The target is a protein of the UPF0149 family from Gammaproteobacteria. Its site is a largely helical surface, where hydrophobic side chains and glycines lie alongside polar and charged residues.

Target sequence: MSAIDDERLPEYFDLQAALRRCGVAQGPAEVQGFALGLQCGQVSEPRRVWREELYSDLDPADVLAEECRRALDRVFDAAFQDTSDTPFELTLLLPRDIEVNSVRLGALRDWCQGFLYGFGLGGERLRHGLSAQTQELLHDITEFTRVDTENVDNSEQDQASLIEVEEYLREAVLLIRDDTQLERGGDEPK

Starting binder, 92 residues: SDDDEAALARLEKYIDAMNNIASMLISSDGDEEMARILAKLREYRSKGLFKEMLAFLAEAIEIDNDDEQFQRFKSVMEALYDFLKEWLENNQ

In silico complex, binder last:
């Protein structure tokens, strides 16, 4: 049992505010996508990569920078949670309880961009082990980065569609994660 | 400016991510055409030749190839084309 389970993920708008105060350009959804992409892509030295991409140039003596680093590391720790005794738990870090669909869709797009970036850092060592299902899921995530966020209304029908996309992305992460950890990889030779 | 530097960095990160994803879609038996396209995209990226990259992508996405692997590769090229086109329109 982790001593910090009740602090696993910061709230979306709390993290957004922390990132803005310390000058990190990425938003919360992109940051979580990046963490999950690093995990799914089995990137070498993922915490070093995380620090270099997000906060290595922030002033170590700045209280706001320290708050930001702690919040970011909670996102990383959730993506790299220990699953030896528990199932992998995943809740996407997206804005909730808002009725502005363009903001929600923008966050989903940003999440997908972050995921592809983190996953892409896995490099060529993964290309021969990816299942056809994983390739199809990556194709779909790529297509979600192409969504138009500017002419979206706030209908209840569109809000339901955004929930369906969120559920799809959550399941996609679980499936990709299982494939790249080789527990359910194909019969690919080594 | 700081805004221009941030916009350039975001473009560069997106191109790098999409090129890496495209690289992951090329099998070990590799289609030489997809490998050549990817090599050209990486060359344009390294030289900062983004208008040339956009023109090259416009031609590459018109290649008539029904292979499933090529279609997935094409999806990545199309996403890159859309992003690069919008970036160039907004940062000229």
């Amino acid at each position: 049992m982790s001593a910090i389970d009740d602090e696993r993920l910061p709230e979306y708008f709390d993290l957004q505010a922390a990132l803005r105060r310390c000058g990190v350009a990425q938003g919360p959804a992109e940051v979580q996508g990046f963490a999950l992409g690093l995990q799914c892509g089995q990137v070498s030295e993922p915490r070093r990569v995380w620090r270099e991409e997000l906060y290595s140039d922030l002033d170590p003596a700045d209280v706001l920078a320290e708050e930001c680093r702690r919040a970011l590391d909670r996102v990383f720790d959730a993506a790299f949670q220990d699953t030896s005794d528990t199932p992998f738990e995943l809740t996407l870090l997206l804005p909730r309880d808002i009725e502005v669909n363009s903001v929600r869709l923008g966050a989903l797009r940003d999440w997908c961009q972050g995921f592809l970036y983190g996953f892409g850092l896995g490099g060529e060592r993964l290309r021969h082990g990816l299942s056809a299902q994983t390739q199809e899921l990556l194709h779909d995530i790529t297509e979600f980065t192409r969504v138009d966020t500017e002419n979206v209304d706030n209908s209840e029908q569109d809000q339901a569609s955004l929930i369906e996309v969120e559920e799809y992305l959550r399941e996609a992460v679980l499936l990709i994660r299982d494939d790249t950890q080789l527990e359910r990889g194909g019969d690919e030779p080594k | 400016s700081d805004d221009d530097e941030a916009a350039l960095a975001r473009l560069e990160k997106y191109i790098d991510a999409m090129n890496n994803i495209a690289s992951m879609l090329i099998s070990s038996d590799g289609d030489e055409e997809m490998a050549r396209i990817l090599a050209k995209l990486r060359e344009y990226r390294s030289k900062g030749l983004f208008k040339e990259m956009l023109a090259f992508l416009a031609e590459a996405i018109e290649i008539d190839n029904d292979d499933e692997q090529f279609q997935r590769f094409k999806s990545v090229m199309e996403a890159l084309y859309d992003f690069l086109k919008e970036w160039l329109e907004n940062n000229q």

All structures and effects on binding described here are computed, and none is measured. Each candidate carries a few binder replacements and is compared with the parent, the best design so far.

At the start, binder helix 1 lies along the target's Q113, L116, Y117, F119 and G120, reaching L130 and Q135. Binder helix 4 faces the target's Q135, H139, E143 and R146.

The first candidate is A17E+A79G+F83Y; relative to the parent, predicted binding deteriorates sharply. No reliable complex emerges. In the parent, binder A17 rests on the target's Y117 and A79 on its R146, while F83 only brushes its Q113. Glutamate adds bulk and charge, glycine tends to loosen a helix, and tyrosine adds a hydroxyl, but their effects cannot be separated.

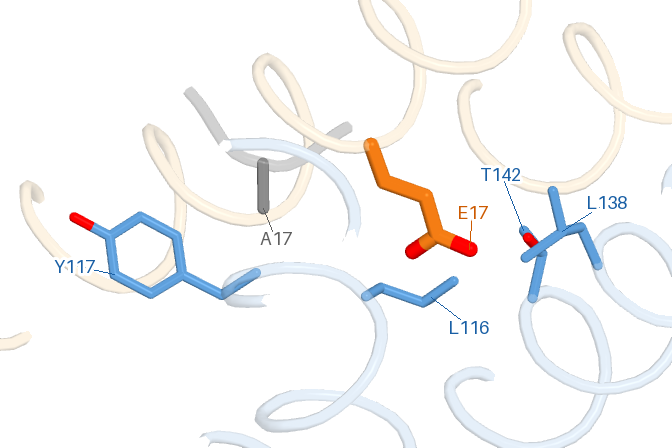
A17E laid onto the parent's pose near target L116, Y117, L138 and T142, with the old side chain gray, the new one orange and target residues blue. These views use one predicted model apiece and draw its polar contacts as dashes; the text follows the consensus of the predictions, so the two can differ.

The predicted affinity of A17E+M24Y comes out far behind the parent's, again without a dependable pose. Binder M24 normally nestles among the target's F119, G120, G122, G123 and L130. A rigid tyrosine may fit there less readily than flexible methionine, although A17E, shared with the previous candidate, could explain the loss alone.

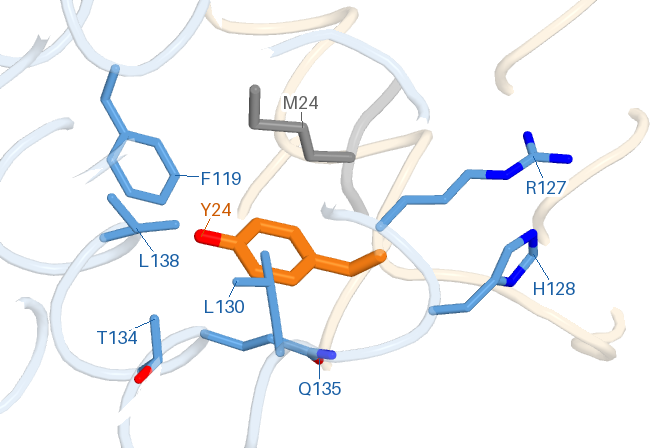
M24Y laid onto the parent's pose near target F119, R127, L130 and Q135.

N20H+R72M+E78D has been modelled against the parent, and its binding is judged worse. Binder H20 keeps the hydrogen bond to the target's G120 backbone, D78 keeps the salt bridge to its R146, and K13 gains contact with its E53. Binder M72 lies against the target's Q135 and H139 but cannot keep arginine's hydrogen bond to Q135. That lost bond may matter, though it is only one of the changes.

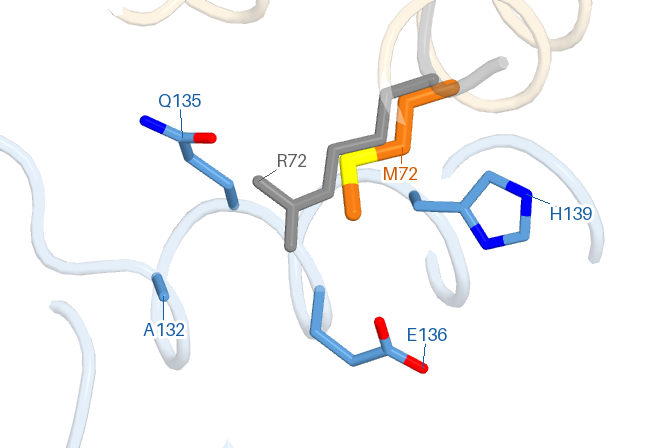
R72M with target Q135, E136 and H139.

Predicted binding strength for A17H+D82E seems far lower than for the parent. The model cannot place this binder with any certainty. D82E preserves the charge that pairs with the target's R146 and merely lengthens the side chain, so the stronger suspect is the histidine ring, introduced where a methyl group met the target's Y117.

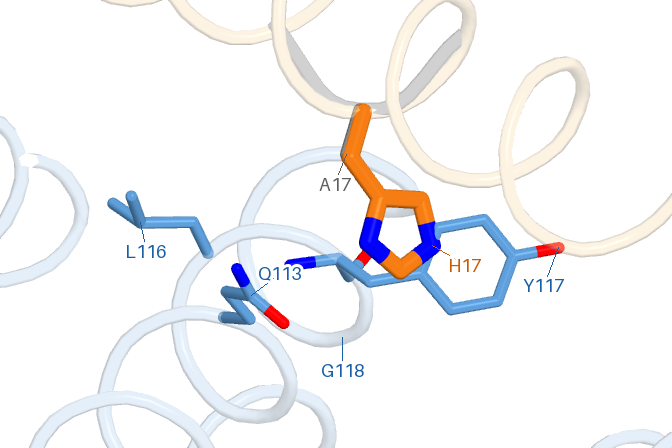
A17H laid onto the parent's pose near target Q113, L116 and Y117.

The Y14D+N20K+E78R mutant is expected to bind much less avidly than the parent. Binder Y14 lay against the target's Q113 and hydrogen-bonded to its T145, whereas the short aspartate only grazes its Y117. Binder K20 loses the bond to the target's G120 backbone, and R78 still touches the target's R146 but cannot form a salt bridge with it. The binder shifts position, plausibly because several anchors disappear together.

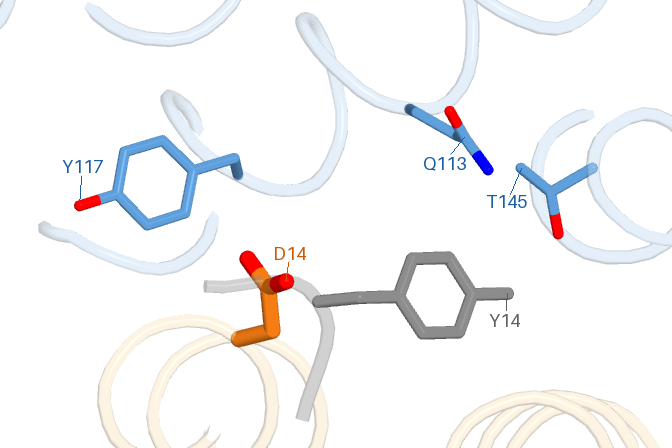
Y14D with target Q113, Y117 and T145.

Next to the parent, A17R+E78F+A79P is predicted to bind far worse. It finds no settled pose, and each replacement carries a risk. Arginine puts a long side chain by the target's Y117, phenylalanine removes a charge partner for its R146, and proline interrupts the backbone hydrogen bonding of binder helix 4.

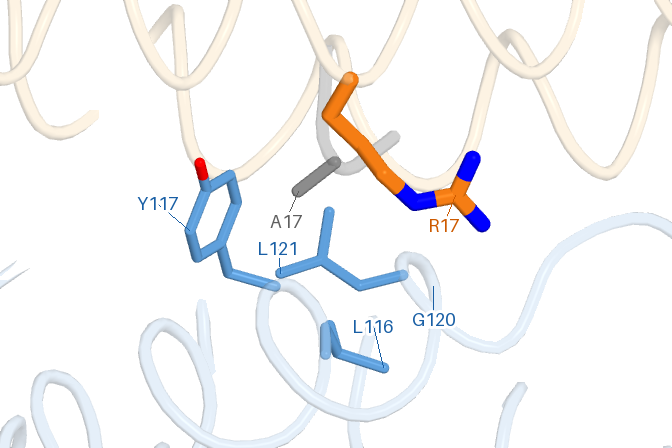
A17R with target L116, Y117, G120 and L121.

With A17I+S75R, predicted binding falls steeply relative to the parent, and the placement is again uncertain. Isoleucine is nonpolar like alanine, so if position 17 is responsible, size is a likelier problem than polarity. Arginine may also crowd the spot where the small binder S75 hydrogen-bonds to the target's H139 and E143.

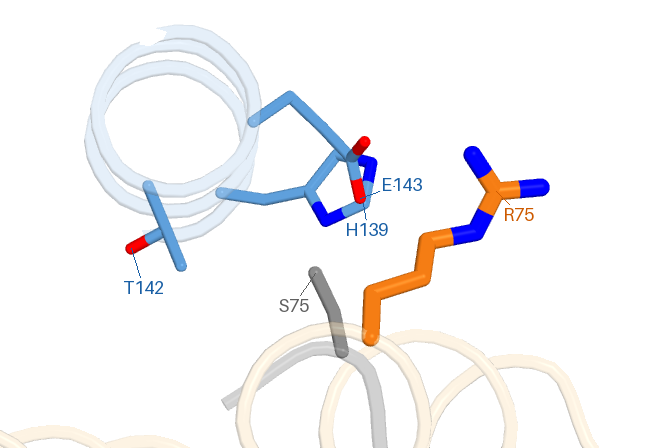
S75R with target H139, T142 and E143.

The computed affinity of M24W+S75Q comes out behind the parent's. Binder W24 keeps methionine's neighbors and also reaches the target's L126. Binder Q75 lies against the target's H139 and E143 but loses serine's hydrogen bonds to them. Either the ring fits imperfectly or its added contact fails to repay the polar loss.

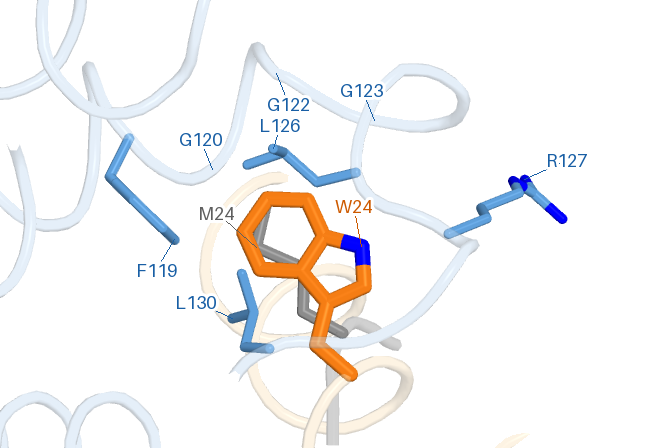
M24W with target F119, G120, L126 and L130.

N20T+S75N, modelled against the parent, is judged to bind worse. Binder T20 gives up the hydrogen bond to the target's G120 backbone and touches its G123 instead. Binder N75 bonds to the target's H139, including its backbone, and rests on T142 and E143, but no longer bonds to E143. The original polar pairings may be worth more than the new contacts.

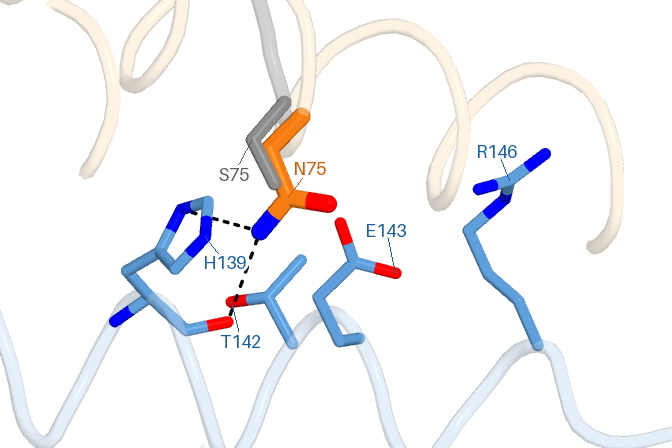
S75N with target H139, T142, E143 and R146.

For A17Q+R72A, computed binding strength seems far below the parent's, with no trustworthy arrangement of the two chains. Alanine removes the binder side chain that reached the target's Q135, while glutamine enlarges position 17. Acidic, basic, aromatic, aliphatic and neutral polar residues at 17 have all accompanied a lost pose. This suggests too little room beside the target's Y117, although none was tested alone.

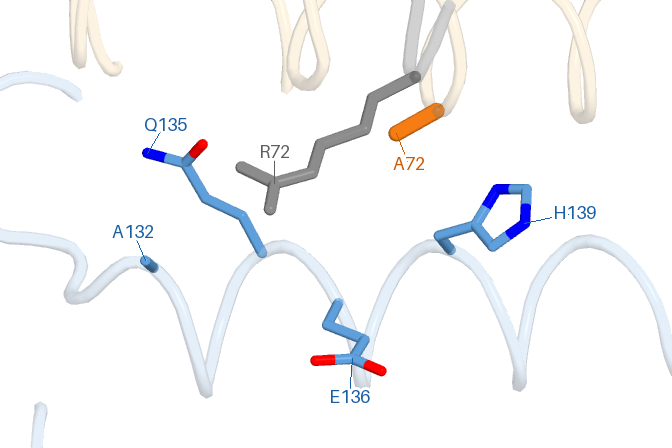
R72A laid onto the parent's pose near target Q135, E136 and H139.

S23V+L25V+R72P should, by prediction, bind much less avidly than the parent. No convincing complex forms. Binder S23 hardly meets the target's E124, but L25 and R72 both engage its Q135. Valine shortens one of those side chains and proline removes the other's reach. Both residues also favor helices less than those they replace.

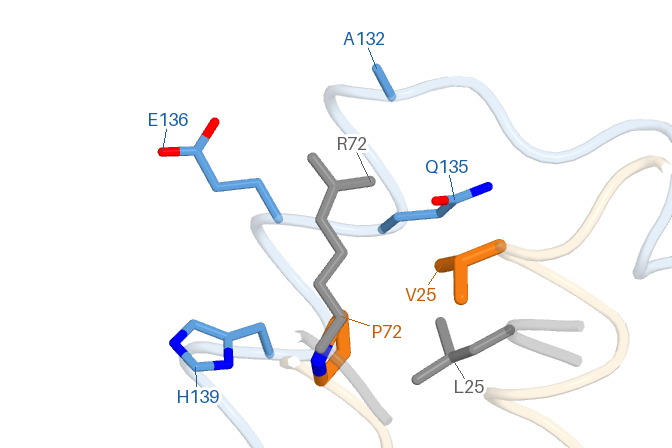
R72P and L25V laid onto the parent's pose near target Q135, E136 and H139.

Next to the parent, D29N+R72F is predicted to bind better. Binder F72 trades the hydrogen bond to the target's Q135 for packing against Q135, L138 and H139. A broad ring may cover this partly hydrophobic patch better than arginine or the methionine tried earlier. Binder N29 sheds the charge of an aspartate that had no stable contact and just reaches the target's Q135. Elsewhere, binder S28 bonds to the target's L130 backbone and K13 meets its E53. The credit belongs to the pair, which becomes the new parent.

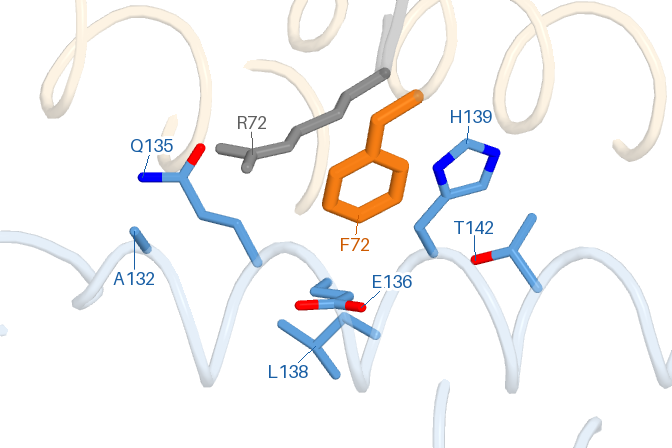
R72F with target Q135, L138, H139 and T142.

Next comes Y14G+M18V+R42I; relative to the parent, predicted binding deteriorates greatly. Binder V18 loses methionine's contact with the target's L116, and K13 leaves its E53. Binder Y14 only skims the target's Q113 and Y117 in this parent, so glycine may do more harm by loosening helix 1 than by removing contacts. Position 42, in binder helix 2, has no lasting target contact before or after.

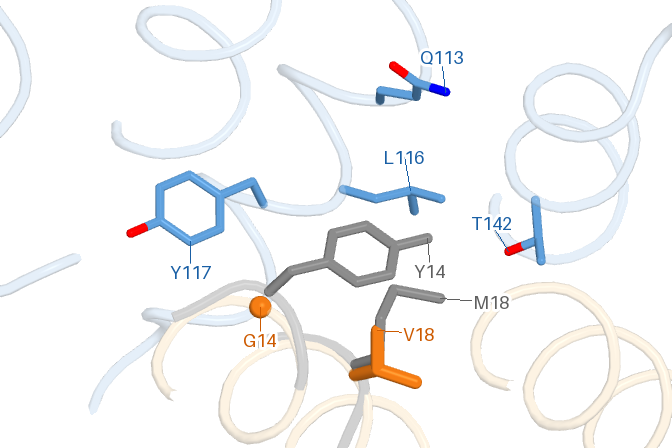
Y14G and M18V with target Q113, L116 and Y117.

The predicted affinity of S23E+A79H comes out ahead of the parent's. Binder E23 forms a salt bridge with the target's R127, where serine had no steady partner. Binder H79 exchanges alanine's contact with the target's R146 for packing on T142 and T145 and a hydrogen bond to T145. Binder Y14 settles on the target's Y117, while K13 loses its E53 contact. Either replacement could supply the gain, and both pass into the new parent.

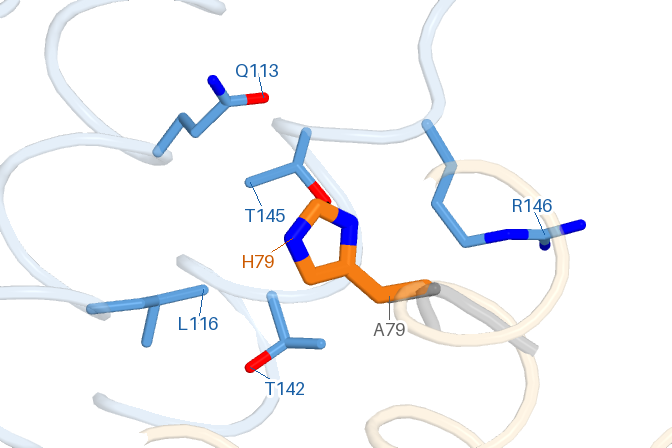
A79H with target T142, T145 and R146.

M18F+S75A has been modelled against this parent, and its binding is judged about equivalent. Binder F18 keeps the contact with the target's L116, which valine lost. Binder A75 gives up a hydrogen bond to the target's E143 and rests on its T142. Meanwhile, binder S28 bonds to the target's Q135 and H79 reaches its Q113. Small size may matter more at 75 than the hydroxyl, unless other changes offset its loss. The parent stays.

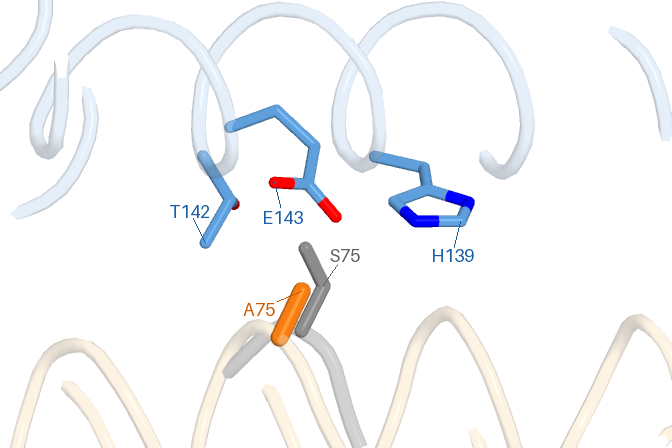
S75A with target H139, T142 and E143.

Predicted binding strength for E78R+D82M seems about level with the parent's. Both binder salt bridges to the target's R146 vanish: R78 lies against that like charge, and M82 makes no lasting contact. Removing glutamate from beside the target's acidic E143 may compensate, as may a new bond from binder S28 to the target's Q135. The bridges appear dispensable in this setting, but neither replacement is kept.

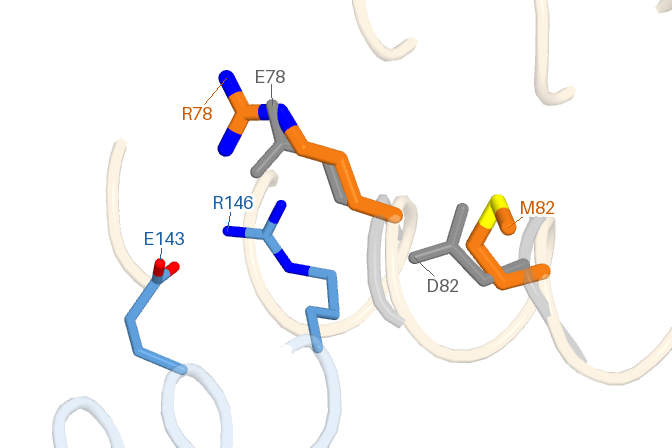
E78R and D82M with target E143 and R146.

The Q69P+H79A+F83M mutant is expected to bind more avidly than the parent. Binder position 79 returns to alanine, leaving the target's T142 and T145 for its R146. Binder P69 only brushes the target's Q135, as glutamine did, and M83 touches its Q113 more lightly than phenylalanine. Binder S75 gains packing on the target's E143, while Y14 loses it on Y117. These contacts do not readily explain the gain, though they show that histidine at 79 is not essential. This candidate becomes the parent.

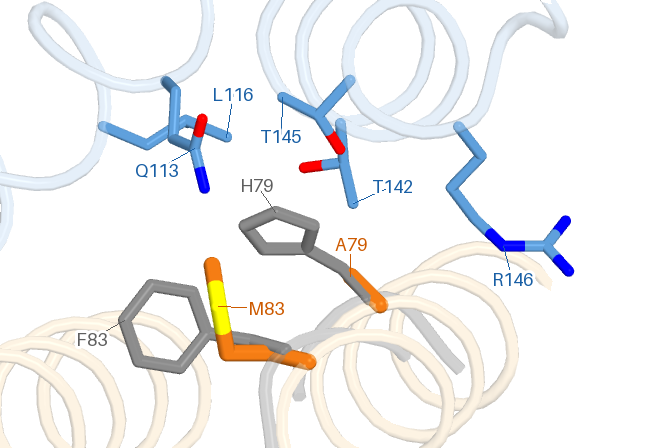
H79A and F83M with target Q113, T142, T145 and R146.

Next to the parent, S75L+E78D is predicted to bind worse. Binder L75 lies against the target's T142, E143 and R146 but forfeits serine's hydrogen bonds to H139 and E143. Binder D78 keeps the salt bridge to the target's R146, and F72 reaches its T142. However, binder M18, I21 and A79 lose contact with the target's L116, F119 and R146, respectively, suggesting that the bulkier leucine disturbs how both helices sit.

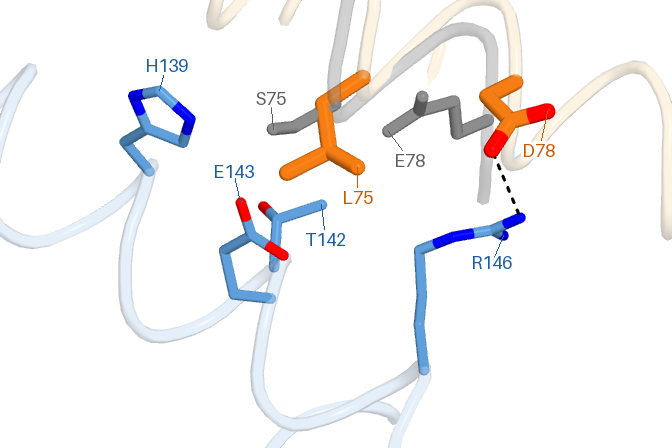
S75L and E78D with target H139, T142, E143 and R146.

The best design overall is the Q69P+H79A+F83M candidate, which differs from the start by S23E+D29N+Q69P+R72F+F83M. It is predicted to bind far better than the starting binder, with a confidently modelled interface.

Final binder: SDDDEAALARLEKYIDAMNNIAEMLISSNGDEEMARILAKLREYRSKGLFKEMLAFLAEAIEIDNDDEPFQFFKSVMEALYDMLKEWLENNQ

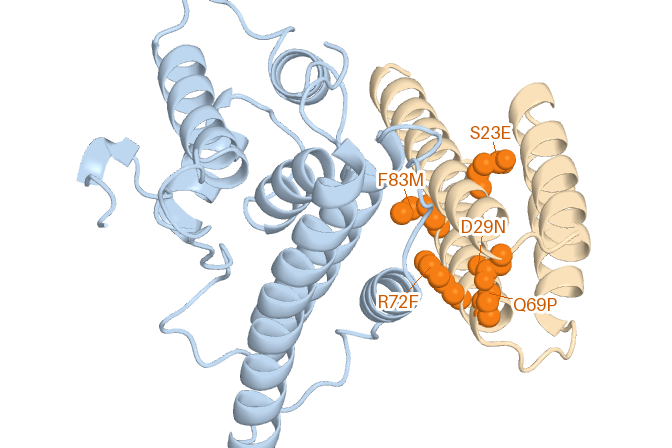
The final complex, with the target pale blue, the binder pale orange and the side chains that differ from the start as orange spheres.

The predictions favor a close, mostly nonpolar fit along binder helix 1: alanine at 17 against the target's Y117 and G120, a long hydrophobic residue at 18 on its L116, I21 on its L116, F119 and G120, and M24 on its F119 and L130. Binder N20 and S28 hydrogen-bond to the target backbone at G120 and L130, L25 and N29 engage the target's Q135, and K13 pairs with its E53. Binder E23 arrives with a predicted gain, but its bridge to the target's R127 is not among the final contacts.

On binder helix 4, they favor phenylalanine at 72 over the target's Q135, L138 and H139, and a small residue at 75, where serine bonds to the target's H139 and E143. Alanine or histidine can serve at 79. Binder E78 and D82 pair with the target's R146, though they appear replaceable together.

The predictions argue against enlarging binder positions 17 or 75, shortening 14 or 18, losing the backbone bond from 20, putting bulky rings at 24, and placing proline at 72 or 79. Because every candidate combines replacements, each of these preferences remains an inference.